Biochemist: How does the starting design, a 74-residue minibinder, sit on its target, an IS3/IS911 family transposase from Alphaproteobacteria?

Target: MAILDHGQKQRTRDVPSSGLTTPDRIQKQIIAILKEQEAGVPVSDLCRKHGVSDASIYKWKARFGGMEVSETKRLRALEDENAKLKRMLADAMLDNVALKDLLGKKW

Starting binder: SELEREIEENKKNLKFIRKSREEMLKAIEAIEKKGSDEEDKKRVRYLKEKAEHYEKIAKAIESLIKKLEEELNN

Co-folded model of the target and the binder:
Amino acid sequence: MAILDHGQKQRTRDVPSSGLTTPDRIQKQIIAILKEQEAGVPVSDLCRKHGVSDASIYKWKARFGGMEVSETKRLRALEDENAKLKRMLADAMLDNVALKDLLGKKW
Amino acid sequence: SELEREIEENKKNLKFIRKSREEMLKAIEAIEKKGSDEEDKKRVRYLKEKAEHYEKIAKAIESLIKKLEEELNN
């Protein structure tokens, strides 16, 4: 007679989905898993380590993977703004030199 | 750090642009006290336009410094 114990172990109960865990804690755990994947940990190892499916990891990556991307976009926008202002300042400095020469004054 | 270096550079640039604006305002005042012919009126309009532009640049630099300081503290 075959042993039926295997069916009970197929349920993934270690996923934090109960009402006792806050959404922020669940989200932080998901982001941490995604950071491991981005650091080079194979998806198969993450599945084994955390008791989650590869489909869940890809679904989470689509939904939450932008967290680091959104920080990178903000930093890039700040760098672009800084470069624009440096160019505007350089143009203003040239105008100032030309103005002083035209007026025959040294400011 | 690179972020701290950029903050300090922007603070120096802010001081420079505002000092330059102050010098323009002093030049305007001197021209207007002297009594203005038509050429002087053209110079005043040009200086006022540039001073306004410099203040817009100064405000943009101030805003950027605040954003960079927030990034540094996060």

Structural biologist: Its two helices lie along a helical stretch of the target, covering target Leu78, Leu85, Leu89, Ala92 and Leu99, with salt bridges alongside. Every structure and binding change here is a computational prediction, not an observation. Each trial modifies the parent, meaning the best design so far.

Biochemist: The first replacement is N74Q, at the binder's tail, where asparagine has no steady contact. What happens?

Structural biologist: Predicted binding is unchanged, so the parent stays. Glutamine hydrogen-bonds to target Arg74, but a bond from a potentially mobile tail may be worth little.

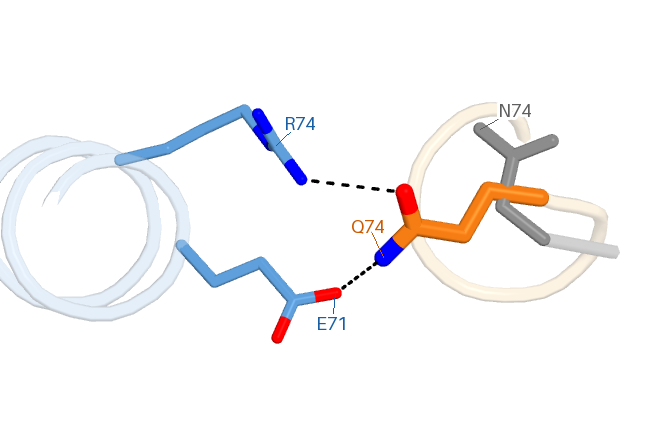
N74Q near target Glu71 and Arg74, with the old side chain gray, the new orange and target residues blue. The close-ups each come from a single predicted structure, whose polar contacts are dashed; the description keeps to bonds found in a majority of the models.

Biochemist: And R43Q, in the second helix, where arginine rests against target Leu103?

Structural biologist: It is predicted to be harmless, but isn't kept. Glutamine only grazes target Leu102, suggesting that the arginine's packing contributes little.

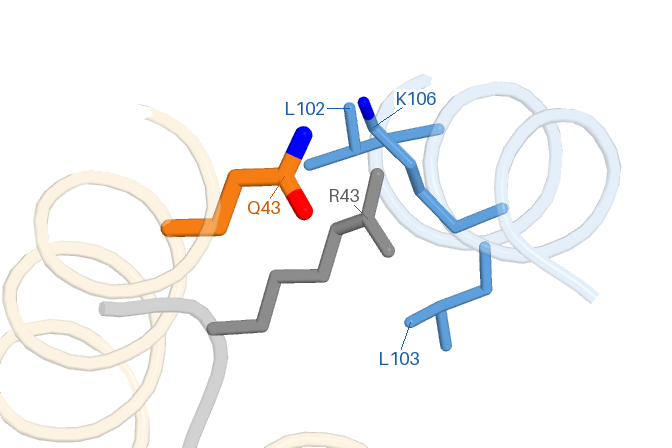
R43Q beside target Leu102, Leu103 and Lys106.

Biochemist: What about E6D/Y54A/L68F/E71D? Binder Glu6 bonds to target Asn82 and Lys86, and binder Tyr54 to the backbone of target Ala92. The leucine touches target Leu78, while binder Glu71 pairs with target Arg74.

Structural biologist: Computed binding goes down. No reliable pose emerges, so contacts can't explain it, though shorter acids and a missing ring could both cost something.

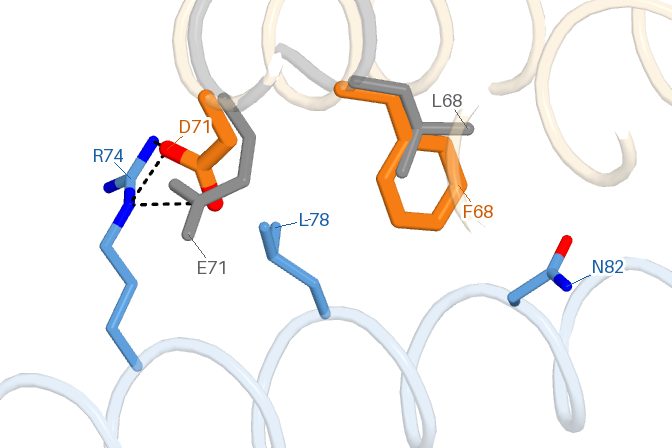
E71D and L68F with target Arg74, Leu78 and Asn82.

Biochemist: E6N/E23L changes binder Glu6 again, plus a first-helix glutamate that pairs with target Lys100 and touches target Trp107. How does it fare?

Structural biologist: Predicted binding is reduced, again with an uncertain pose. Removing two salt-bridging charges may be responsible, but their effects can't be separated.

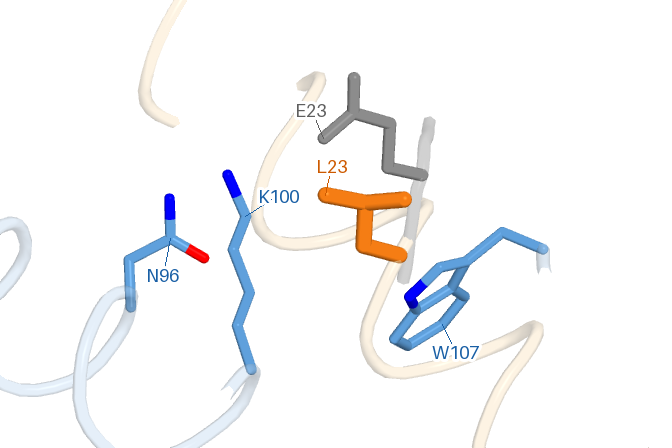
E23L near target Asn96, Lys100 and Trp107.

Biochemist: And F16N/E23L/L64E? Besides that glutamate, it replaces binder Phe16, on target Leu89 and Met93, and binder Leu64, on target Glu81, Asn82 and Leu85.

Structural biologist: Computed binding goes down sharply. Without a dependable pose, I can only suspect lost hydrophobic packing and repulsion from target Glu81.

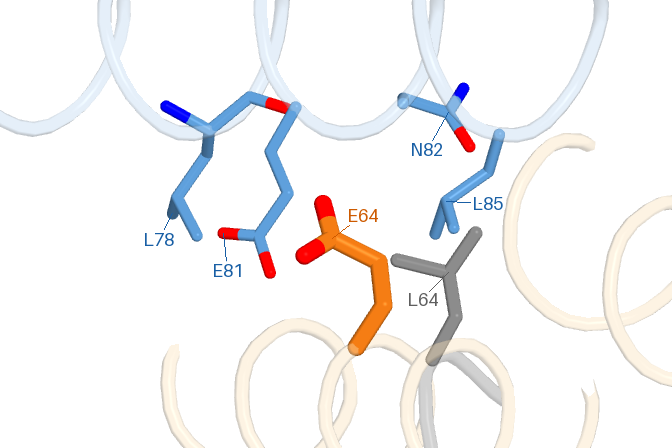
L64E among target Leu78, Glu81, Asn82 and Leu85.

Biochemist: What does F16W/L64N do at those same two packing positions?

Structural biologist: It leaves predicted binding unchanged, and the parent stands. Tryptophan adds contact with target Asn96, and asparagine hydrogen-bonds to target Asn82. However, binder Ala60 leaves target Leu85 and binder Lys67 loses its salt bridge, so gains and losses may cancel.

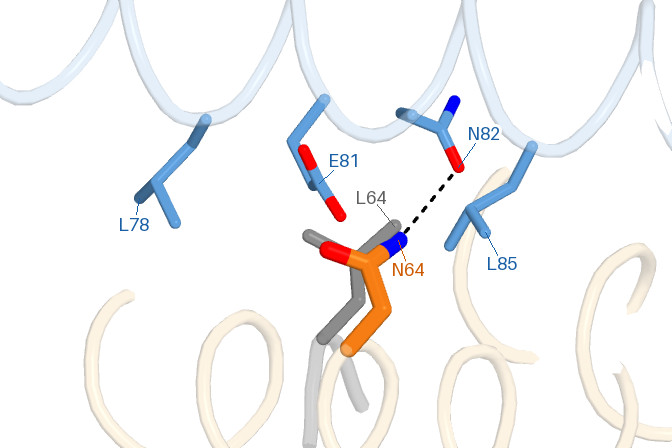
L64N among target Leu78, Glu81, Asn82 and Leu85.

Biochemist: How about Y46V, where a second-helix tyrosine lies on target Leu99?

Structural biologist: This is predicted to be harmless, though it isn't adopted. Valine hardly reaches that leucine, while binder Tyr54 gains contact with target Asn96. The ring at 46 seems dispensable.

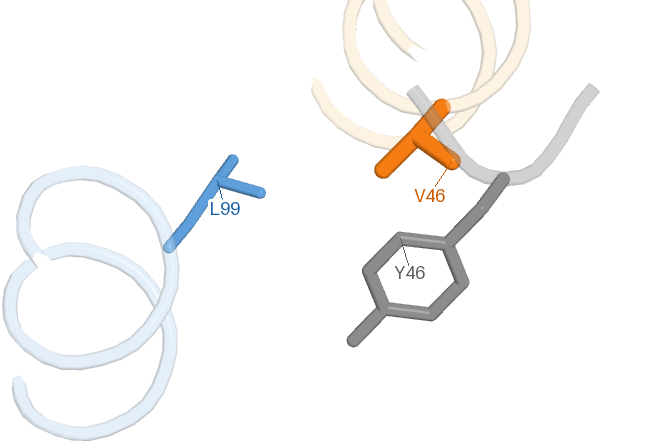
Y46V beside target Leu99.

Biochemist: E71F replaces the glutamate paired with target Arg74, near the end of the second helix. What follows?

Structural biologist: Computed binding goes up, making this the parent. Phenylalanine lies against target Arg74, Leu75 and Leu78, and covering that largely nonpolar patch probably outweighs an exposed salt bridge. Far away, binder Ala27 takes over from binder Glu23 against target Trp107.

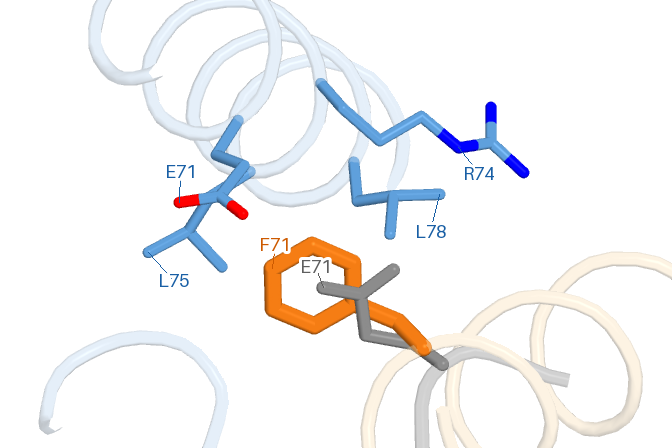
Binder E71F with target Glu71, Arg74, Leu75 and Leu78.

Biochemist: And E9D/K50V/N74M? Binder Glu9 and Lys50 form salt bridges with target Lys86 and Asp95 respectively, while the tail asparagine is free.

Structural biologist: The combination is predicted to be harmful. Aspartate scarcely reaches target Lys86, valine has no steady partner, and methionine only brushes target Glu71. Losing both bridges is the likely cost.

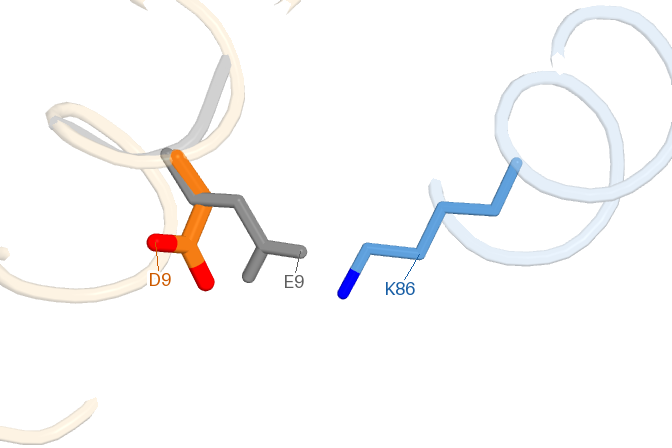
E9D near target Lys86, with the old binder overlaid on the new pose.

Biochemist: What of E9I/Y54N/L68K/F71M? The old residues meet, in order, target Lys86, Ala92, Leu78 and the patch around Leu75.

Structural biologist: Predicted binding is greatly reduced. Isoleucine finds no partner, asparagine only skims target Ala92 and Asn96, and lysine bonds to target Asn82 while binder Glu6 loses its bonds. Methionine retains target Arg74 and Leu75, but neither it nor the lysine covers target Leu78. Lost packing and charge pairing probably add up.

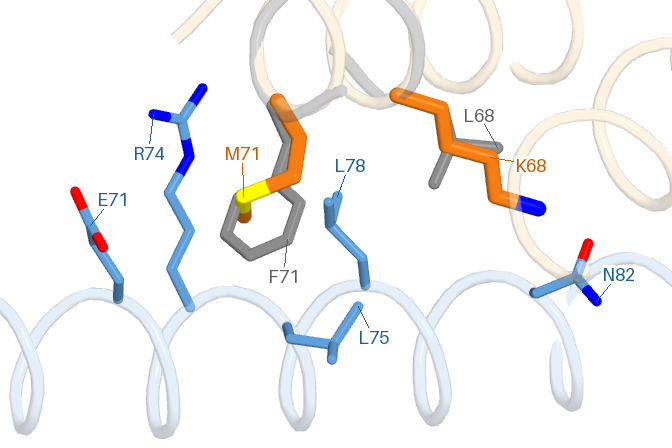
F71M and L68K near target Arg74, Leu75, Leu78 and Asn82, with the old binder overlaid.

Biochemist: E6W/N13Q/K50A alters the glutamate bonded to target Asn82 and Lys86, an asparagine on target Leu89, and the lysine paired with target Asp95. The result?

Structural biologist: Computed binding goes down. Tryptophan leans on target Glu79 and Asn82, glutamine keeps target Leu89, and alanine just grazes target Leu99. Some added packing elsewhere apparently fails to repay two lost salt bridges.

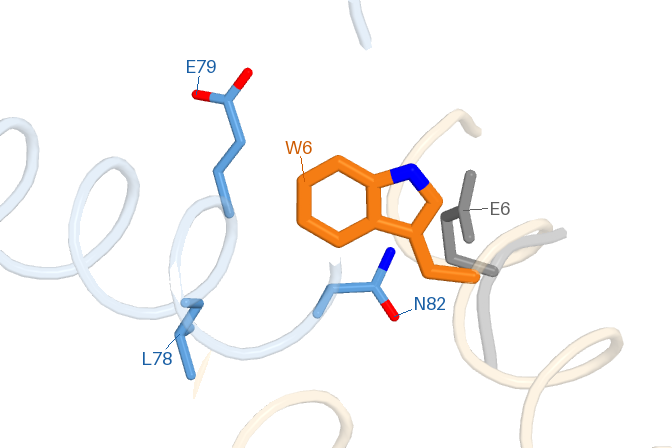
E6W near target Leu78, Glu79 and Asn82, with the old binder overlaid.

Biochemist: And A60R/L64H/N74Q? The alanine and leucine share target Leu85, the leucine also meets target Glu81 and Asn82, and the asparagine is unengaged.

Structural biologist: Predicted binding is improved, and all three carry forward. Arginine pairs with target Glu81, despite nearby target Lys84. Histidine keeps the leucine's contacts, adds target Leu78 and hydrogen-bonds to target Asn82, while glutamine bonds to target Arg74. Adding polar bonds while preserving packing may explain it, even though both bridges to target Lys86 drop out.

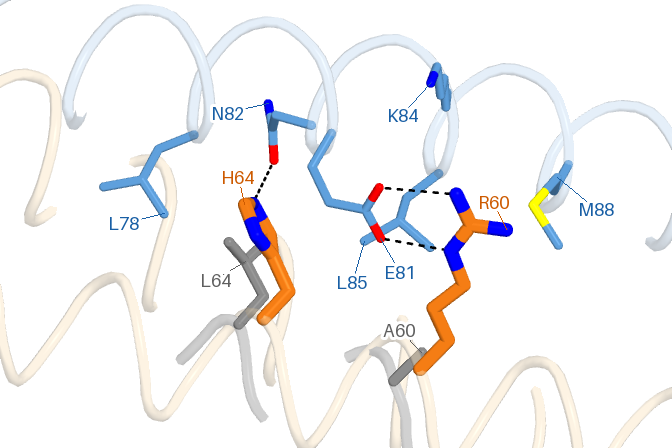
L64H and A60R with target Leu78, Glu81, Asn82, Lys84 and Leu85.

Biochemist: What about F16W/I17F in the first helix? In this parent, the phenylalanine touches target Met93 and the isoleucine target Leu89.

Structural biologist: The pair is predicted to be helpful and joins the parent. Both rings cover target Leu89 and Ala92, and tryptophan also reaches target Met93 and Asn96. The small target alanine plausibly leaves room for larger rings, though neither replacement is tested alone.

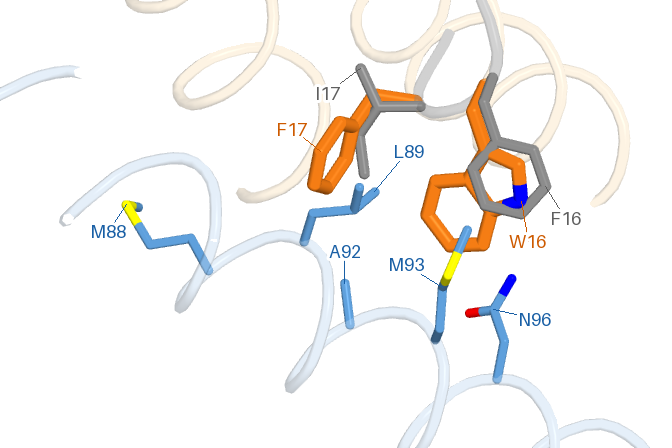
F16W and I17F against target Leu89, Ala92, Met93 and Asn96, with the old binder overlaid.

Biochemist: And E22A/R43L/Y46L/L47T? The glutamate has no steady contact, the arginine meets target Leu103, and the tyrosine covers target Leu99, which the leucine brushes.

Structural biologist: Predicted binding is unchanged, so the parent remains. Binder Leu43 nestles against target Leu102, Leu103 and Lys106, but binder Leu46 loses contact and the threonine touches only lightly. Despite a new salt bridge from binder Asp40 to target Lys106, it looks like an even trade.

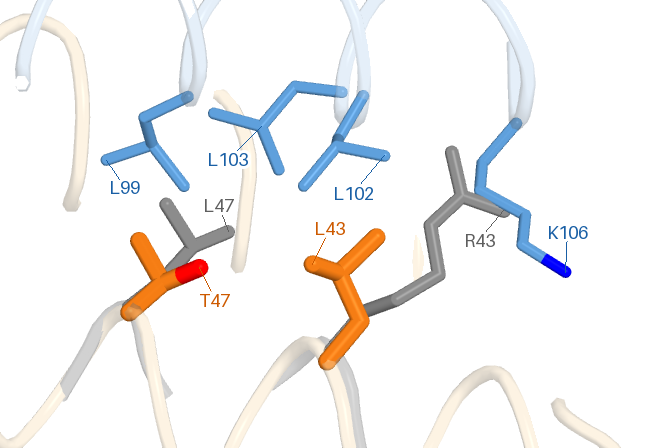
R43L and L47T near target Leu99, Leu102, Leu103 and Lys106, with the old binder overlaid.

Biochemist: How does E23Q/K34E/R43Q/Q74N fare? The glutamate rests on target Trp107, the lysine is free, the arginine meets target Leu103, and the tail glutamine bonds to target Glu71 and Arg74.

Structural biologist: Computed binding goes up, giving a new parent. Binder Gln23 stays against target Trp107 and hydrogen-bonds to its backbone, while binder Ile31 gains target Lys106. The other three new residues make only glancing contacts. A neutral hydrogen-bond donor may suit the target's chain end better than an acid, but nothing isolates that effect.

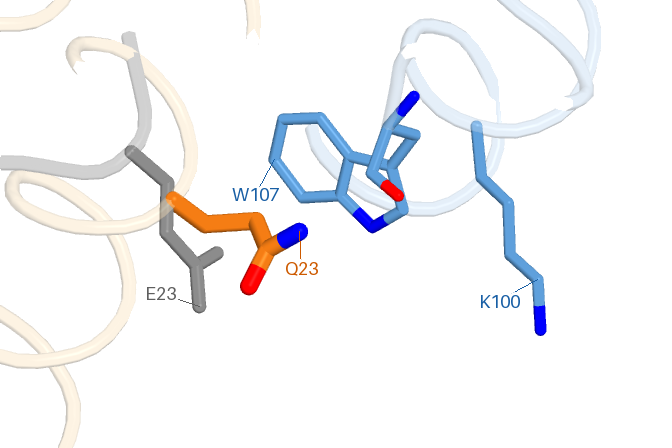
E23Q beside target Lys100 and Trp107.

Biochemist: And E9P/K50A? In this parent, the glutamate again pairs with target Lys86, and the lysine with target Asp95.

Structural biologist: That is predicted to be very harmful. Neither new residue holds a contact, the pose shifts, and binder Ser20 and Gln23 release target Asn96 and Trp107 respectively. Beyond the two lost bridges, proline may distort the first helix.

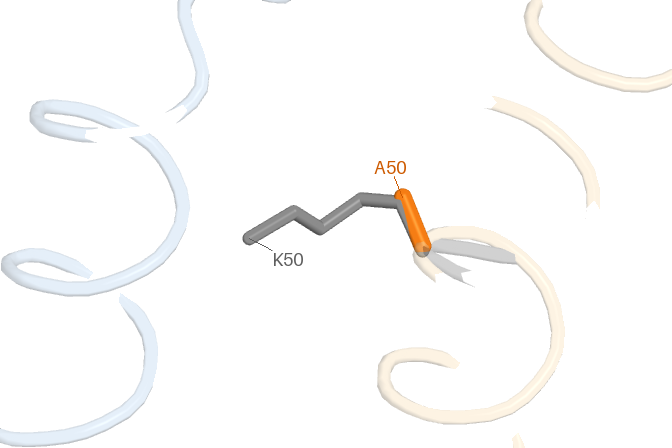
K50A, with the old binder overlaid and no target residue close enough to draw.

Biochemist: Which design is best overall?

Structural biologist: The one carrying F16W/I17F/E23Q/K34E/R43Q/A60R/L64H/E71F. Its predicted binding is greatly improved over the start, and its interface is confidently modelled.

Final binder: SELEREIEENKKNLKWFRKSREQMLKAIEAIEKEGSDEEDKKQVRYLKEKAEHYEKIAKRIESHIKKLEEFLNN

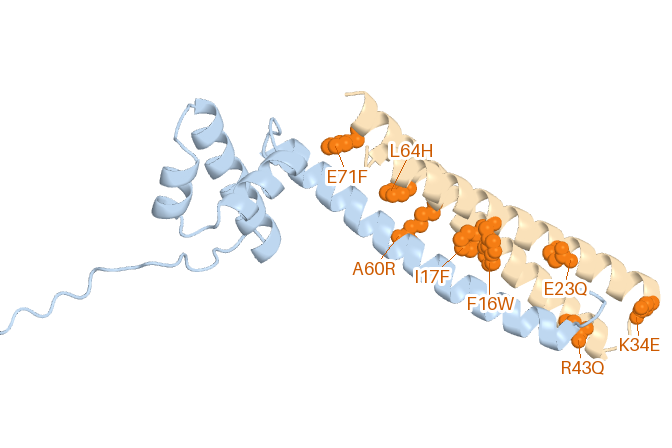
The final complex, with the target pale blue, the binder pale orange and side chains that differ from the start as orange spheres.

Biochemist: So what does this target want from a binder?

Structural biologist: The predictions favor aromatic rings along its nonpolar stripe. The clearest case is binder Phe71 over target Leu75 and Leu78, followed by binder Trp16 and Phe17 together around target Leu89 and Ala92. They also favor polar residues that pack while bonding: binder Arg60, His64 and Gln23, facing target Glu81, Asn82 and Trp107 respectively. Binder positions 43, 46 and 74 look tolerant.

On the evidence of combined replacements, they favor keeping binder Tyr54 and Leu68 for packing, and binder Glu9 and Lys50 as long, charged partners for target Lys86 and Asp95. They argue against removing both those bridges, putting proline within the first helix, or trading hydrophobic packing for an acid beside target Glu81.